The target is an SMI1/KNR4 family protein from Actinotalea.

Target sequence: MTAPGAARMAEVERTLGVSLPEPVRALYRVSDGWYSAAGEWFVIWPLRRLVEGNQDAWELGLPRNLLAFGDDGTGDPFCVDLDDSTDVVVRWNWIDLEVEPQGSVAAFRDEWLR

Starting binder sequence: SEEEERREIERLRKRLERLFERLDEFEPESEEIAHILYKAKELKEEVRENGGAFTPDDWKRAISKAERLIELLEEAKNQ

Predicted starting complex, target first:
């Protein structure tokens, strides 16, 4: 991640009042966001959208301990648990209001960032 | 094959369209029903915006959500 990317990440942390866990930081070191294969939606949201994306998601019922960083194209955000130090990614099922595991960050990348 | 995938996507898209038509038949008769219909509207918007990039698995996930929304609407209607 370039120095401007680090500054943007720090601003996200200040604005949301969170500390971004290392697995999330590592994702952004590769790229500032990630489009689906055909370029229709951000599987991983660019940093510039992270503040609004989380504020909107929390307002709509995402638990406050979950930090959203992307979505599955059908409205379910991909998240990490800020209260948990593991590298687990979850998907928030916004219809049933349930957490659905997506595996490690590595497994998430293999499935969603192909 | 690429052609088989395209045919599968077209079948899945048409199946989802029929589910959306069923969702449109519900009226917001209660606050609970209106909330579920709001979720259906949001799902339609996501599919409209993103569907060009959907794999068959993405289409299947959207279909499952639409089926779940219909189930919730039928349950709410029956109280």
């Amino acid at each position: 991640m370039t120095a401007p990317g680090a500054a943007r990440m720090a601003e996200v942390e200040r604005t949301l009042g969170v500390s971004l866990p290392e697995p999330v930081r590592a994702l952004y070191r590769v790229s500032d966001g990630w489009y689906s294969a055909a370029g229709e939606w951000f599987v991983i949201w660019p940093l510039r959208r992270l503040v609004e994306g989380n504020q909107d998601a929390w307002e709509l019922g995402l638990p406050r301990n979950l930090l959203a960083f992307g979505d599955d194209g059908t409205g379910d955000p991909f998240c990490v648990d800020l209260d948990d130090s593991t590298d687990v990614v979850v998907r928030w099922n916004w219809i049933d209001l349930e957490v659905e595991p997506q595996g490690s960050v590595a497994a998430f990348r293999d499935e969603w960032l192909r | 094959s690429e052609e088989e995938e395209r045919r599968e996507i077209e079948r899945l898209r048409k199946r989802l369209e029929r589910l959306f038509e069923r969702l449109d038949e519900f009226e917001p008769e209660s606050e609970e029903i209106a909330h579920i219909l709001y979720k259906a509207k949001e799902l339609k918007e996501e599919v409209r915006e993103n569907g060009g990039a959907f794999t068959p698995d993405d289409w299947k996930r959207a279909i499952s959500k639409a089926e779940r929304l219909i189930e919730l609407l039928e349950e709410a209607k029956n109280q």

All structures and changes in binding described here come from computation, not from measurement.

## Mutant 1

Substituting F to Y at position 54 and R to Q at position 68 of the binder is predicted to diminish binding sharply. In the starting design, loop residue F54 rests against target W41, G73 and T74, while R68 in helix 3 forms a salt bridge with target D96. The mutant cannot be placed reliably, so either the added hydroxyl or the lost charge could be responsible. The starting design remains the baseline.

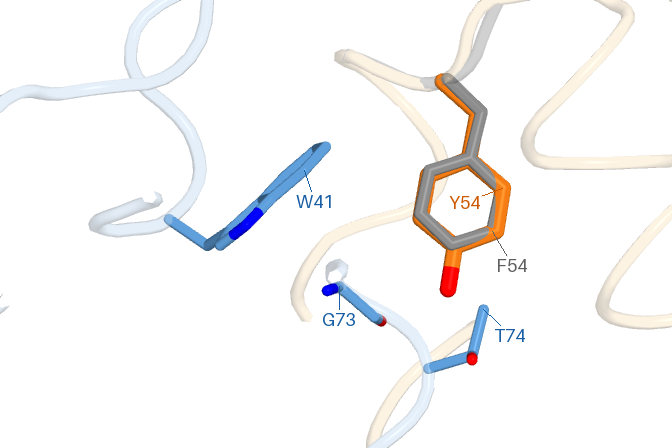
F to Y at position 54, overlaid on the baseline pose near target W41, G73 and T74, with the old side chain gray, the new one orange and target residues blue. Throughout, dashed lines are the polar contacts of just the one model drawn; only those that persist from model to model count as bonds in the text.

## Mutant 2

Pairing F to Y at position 54 with L to F at position 69 is also predicted to diminish binding greatly. Y54 gains a hydrogen bond to the backbone of target G73 but leaves T74. In helix 3, F69 touches target I95, as leucine does. Elsewhere, binder K39 and E42 lose their packing on target W94, suggesting that the larger side chains shift the fit. Neither is kept.

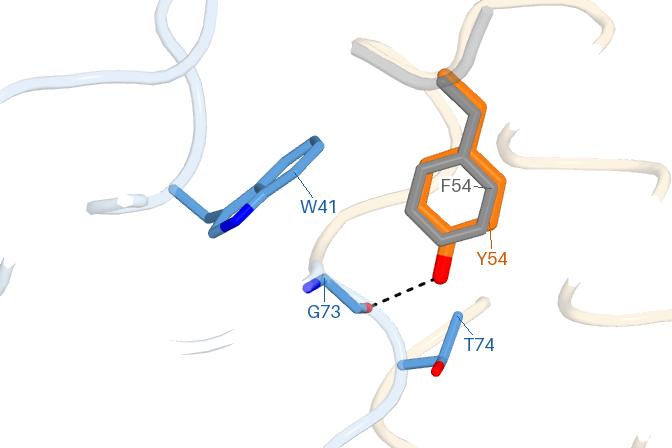
F to Y at position 54, beside target W41, G73 and T74.

## Mutant 3

Together, E to D at position 46 and A to G at position 53 are predicted to boost binding. In helix 2, E46 lies near the like-charged target D71. The shorter D46 avoids that approach, retains target T74 and hydrogen-bonds to the backbone of target G75. Loop residue G53 only grazes target A38, E40 and W41, where alanine packs. Reduced repulsion or a more flexible loop may explain the gain, and both substitutions enter the baseline.

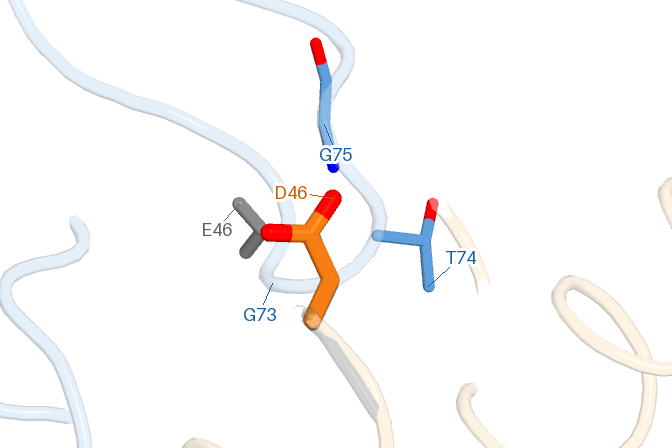
E to D at position 46, beside target G73, T74 and G75.

## Mutant 4

Predicted binding diminishes steeply with E to L at position 42 and K to H at position 65. In the baseline, E42 in helix 2 lies against target W94. K65 in helix 3 forms a salt bridge with target D76, hydrogen-bonds to T74 and packs against T74 and I95. Histidine, shorter and mostly neutral, probably cannot sustain this network, although no dependable pose emerges to show it. The baseline stands.

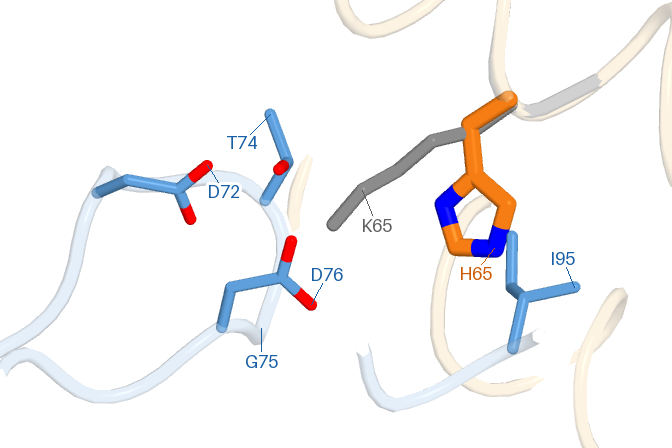
K to H at position 65, overlaid on the baseline pose near target T74, D76 and I95.

## Mutant 5

S to T at position 30, combined with K to H at position 65, is predicted to diminish binding severely. Binder S30 sits in a loop with no stable target contact, and the mutant again has no reliable placement. The likelier cause is therefore the removal of lysine's interactions with target T74 and D76. Both substitutions are discarded.

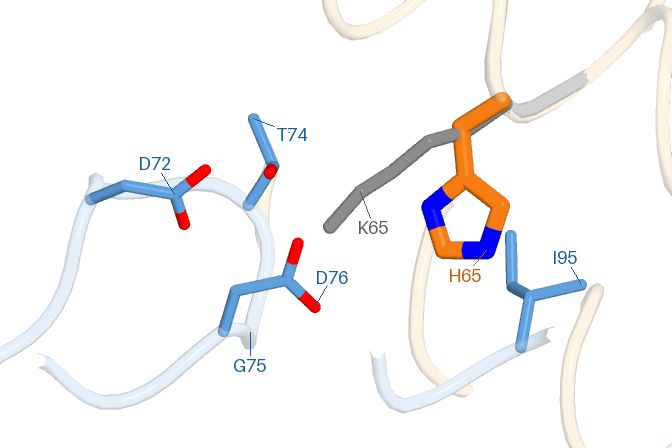
K to H at position 65, superimposed on the baseline pose beside target D72, T74 and D76.

## Mutant 6

With K to R at position 39 and G to P at position 53, binding is predicted to diminish markedly. In helix 2, R39 still meets target W94 but lacks lysine's hydrogen bond to the backbone of target I95, and binder E42 leaves W94. P53 packs against target A38, E40 and W41, yet its rigid ring may constrain the loop unfavorably. The baseline is unchanged.

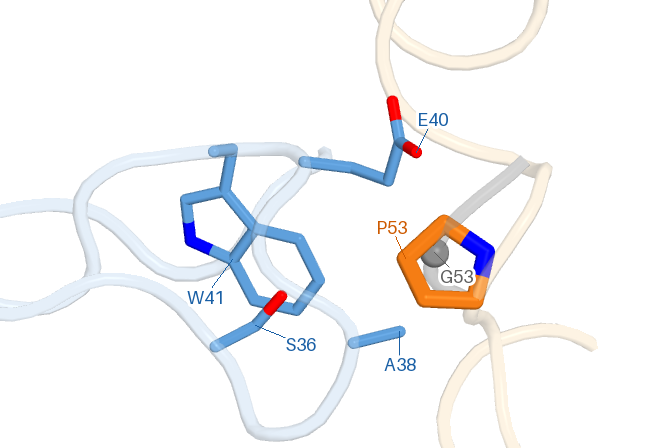
G to P at position 53, beside target A38, E40 and W41.

## Mutant 7

D to L at position 46 and R to K at position 48 are predicted to boost binding. L46 keeps the contact with target T74 and gives up the hydrogen bond to target G75. Position 48, also in helix 2, has no lasting target contact with either residue. Binder K65 and R68 gain packing on target W94 and I95, respectively, although some other contacts lapse. Removing a negative charge near an acidic target loop plausibly helps. This mutant becomes the baseline.

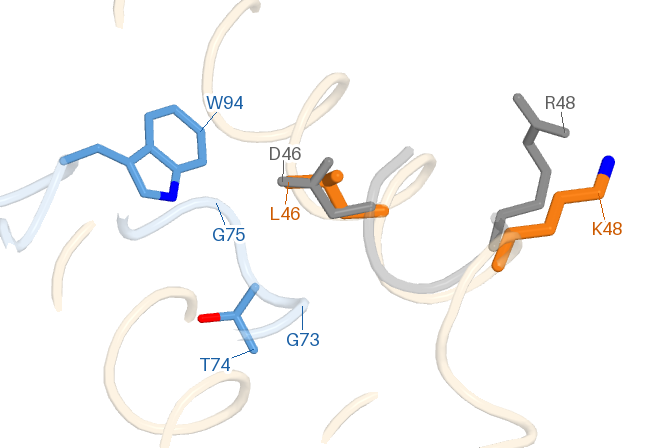
D to L at position 46 and R to K at position 48, with target T74, G75 and W94.

## Mutant 8

Changing R to T at position 61 and K to D at position 65 is predicted to diminish binding drastically. Baseline R61, in helix 3, forms a salt bridge and a backbone hydrogen bond with target D72 and rests on target W112, while K65 pairs with target D76. The mutant yields no trustworthy pose, consistent with removing positive charges and presenting an acid to an acidic patch. It is set aside.

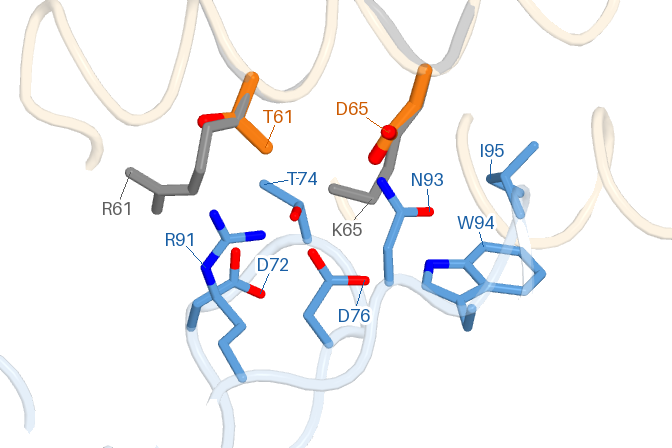
R to T at position 61 and K to D at position 65, overlaid on the baseline pose near target D72, T74 and D76.

## Mutant 9

Binding is predicted to diminish with L to T at position 46 and N to S at position 50. T46 still touches target T74. S50, in helix 2, packs against target W41 and G73 but lacks asparagine's hydrogen bond to the G73 backbone, perhaps because serine is too short. Binder K65 also loses contact with target W94. The baseline retains L46 and N50.

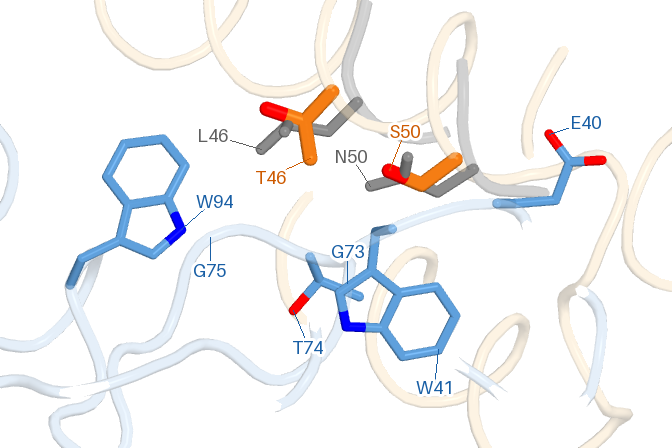
L to T at position 46 and N to S at position 50, beside target W41, G73 and T74.

## Mutant 10

The combination of L to I at position 43 and K to Q at position 65 is predicted to diminish binding strongly. L43 in helix 2 only brushes target T74 and W94, whereas K65 engages both and pairs with target D76. Glutamine can form hydrogen bonds but not a salt bridge. Lost charge is thus a reasonable explanation, though the pose is uncertain and isoleucine may contribute. Neither substitution carries forward.

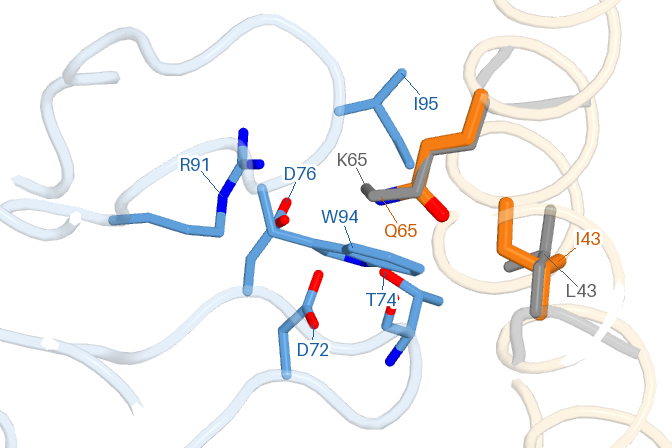
L to I at position 43 and K to Q at position 65, overlaid on the baseline pose near target T74, D76 and W94.

## Mutant 11

E to Y at position 42 with R to H at position 61 is predicted to diminish binding. Y42 packs against target W94, which glutamate hardly reaches. H61 hydrogen-bonds to target D72 and D76 but lacks arginine's salt bridge and its contact with target W112. Binder K65 also trades its hydrogen bond to target T74 for one to N93. These rearrangements may outweigh the added aromatic packing, and the baseline holds.

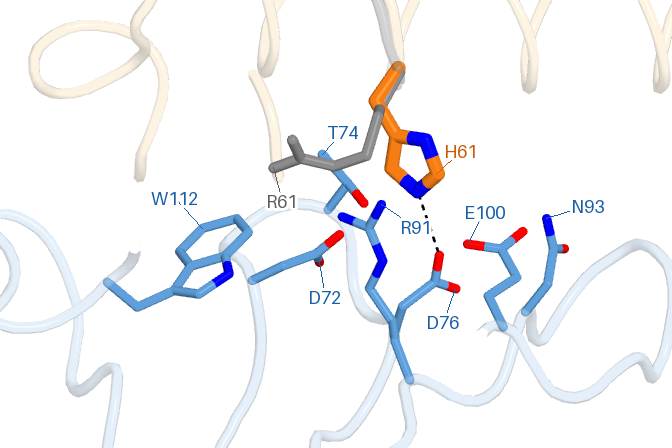
R to H at position 61, among target D72, D76, R91 and W112.

## Mutant 12

Introducing R to S at position 68 and L to W at position 69 greatly diminishes predicted binding. Both baseline residues lie against target I95, and R68 also pairs with target D96. Serine cannot supply that charge, and tryptophan may be too bulky, but without a credible pose both explanations remain tentative. R68 and L69 stay.

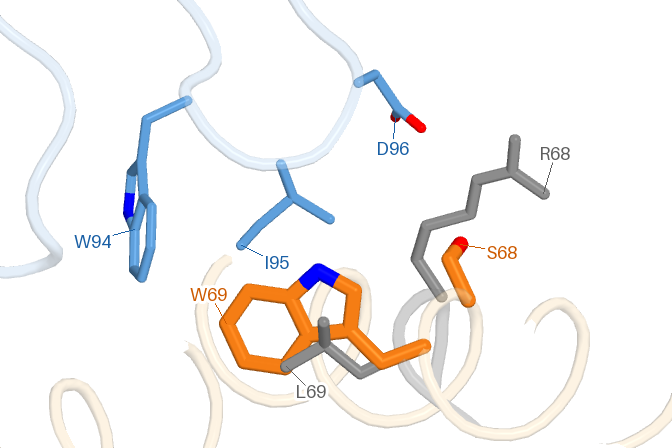
R to S at position 68 and L to W at position 69, overlaid on the baseline pose near target W94, I95 and D96.

## Mutant 13

Reverting L to E at position 46 and G to A at position 53 is predicted to diminish binding substantially. E46 again approaches the like charge of target D71, and A53 regains its packing on target A38, E40 and W41. Binder R61 shifts toward target D76 and R91, losing its packing on D72 and W112. The result fits repulsion at position 46, a preference for glycine at 53, or both. The reversions are dropped.

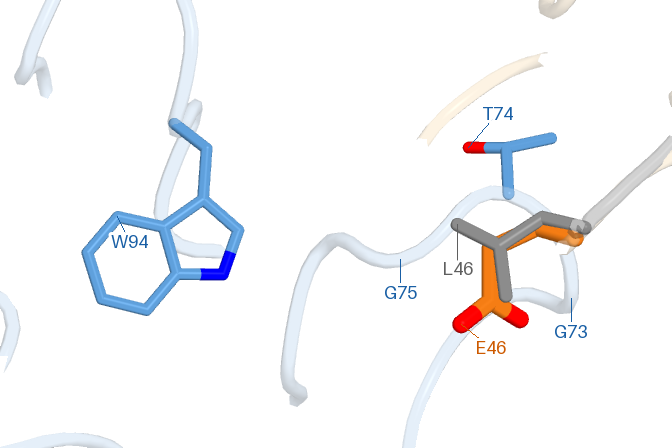
L to E at position 46, beside target G73, T74 and G75.

## Mutant 14

For N to K at position 50 and R to V at position 68, the prediction is sharply diminished binding. K50 loses asparagine's packing on target W41 and its hydrogen bond to target G73, and binder F54 withdraws from both residues. V68 still touches target I95 but cannot pair with D96. Separate parts of the interface appear to suffer at once, and the baseline is retained.

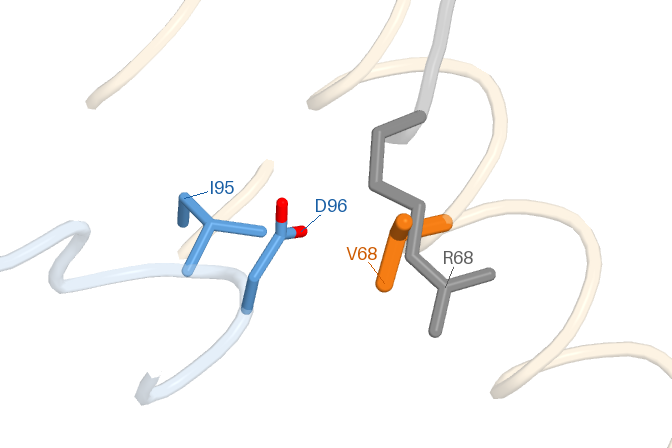
R to V at position 68, beside target I95 and D96.

## Mutant 15

G to R at position 53 and L to V at position 69 are predicted to diminish binding by a wide margin. R53 packs against target A38 and E40, and V69 maintains the contact with target I95, so the contacts do not explain the loss. One possibility is that the binder loop needs the backbone freedom of glycine. Neither substitution is adopted.

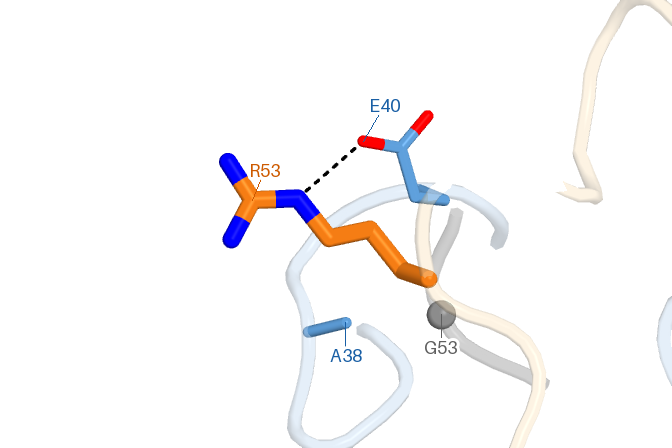
G to R at position 53, beside target A38 and E40.

## Mutant 16

Substituting E to L at position 42 and L to M at position 72 is predicted to boost binding. Where E42 only skims target W94, L42 packs against both W94 and L60. Binder position 72, in helix 3, makes marginal contact with target I95 before and after. A better hydrophobic match at 42 is the likelier source of the gain, even though binder L46 and R68 lose packing on target T74 and D96, respectively. Both substitutions join the baseline.

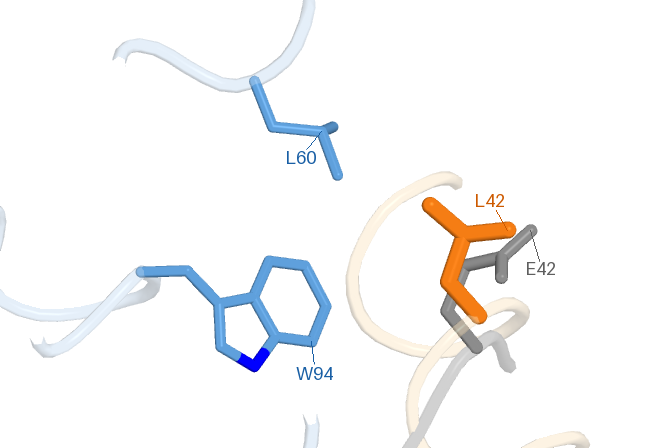
E to L at position 42, beside target L60 and W94.

## Final design

Mutant 16 is the best design overall, and its accumulated substitutions are predicted to boost binding greatly over the start. They are E to L at positions 42 and 46, R to K at position 48, A to G at position 53 and L to M at position 72.

Final binder sequence: SEEEERREIERLRKRLERLFERLDEFEPESEEIAHILYKAKLLKELVKENGGGFTPDDWKRAISKAERLIEMLEEAKNQ

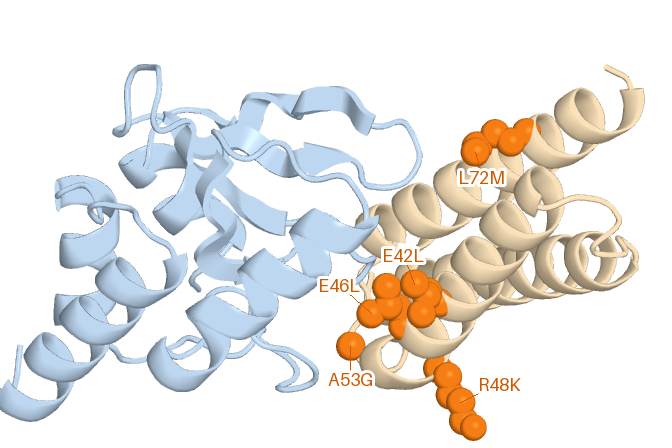
The final complex, with the target pale blue, the binder pale orange and side chains that differ from the start as orange spheres.

## What the predictions favor

The predictions favor long, positively charged side chains along binder helix 3, facing the target's acidic loop residues. Binder R61 pairs with target D72, K65 with D76, and R68 with D96. Each also packs against the target, so reach probably matters alongside charge. Every mutant that replaces one of them has diminished predicted binding, although each carries a second substitution. The case is strongest for K65, where mutants bearing histidine, aspartate or glutamine all lack a reliable pose.

Around these charges, the favored interface relies on nonpolar packing. Binder L42 meets target L60 and W94, binder K39 lies along target W94 and I95, and binder L69 covers target I95. Leucine at 42 appears in a losing mutant alongside H65, so that packing seems unable to compensate for the lysine. At target W41 and G73, the models favor F54 for packing and N50 for its hydrogen bond to the target backbone.

Binder position 46 fares best with uncharged leucine, and position 53 with glycine, even though larger residues there touch more of the target. These preferences are likewise inferred from paired substitutions. The predictions argue against glutamate at 46 near target D71, a side chain at 53, tyrosine at 54, a change of size at 69 and, above all, removal of the positive charges at 61, 65 and 68.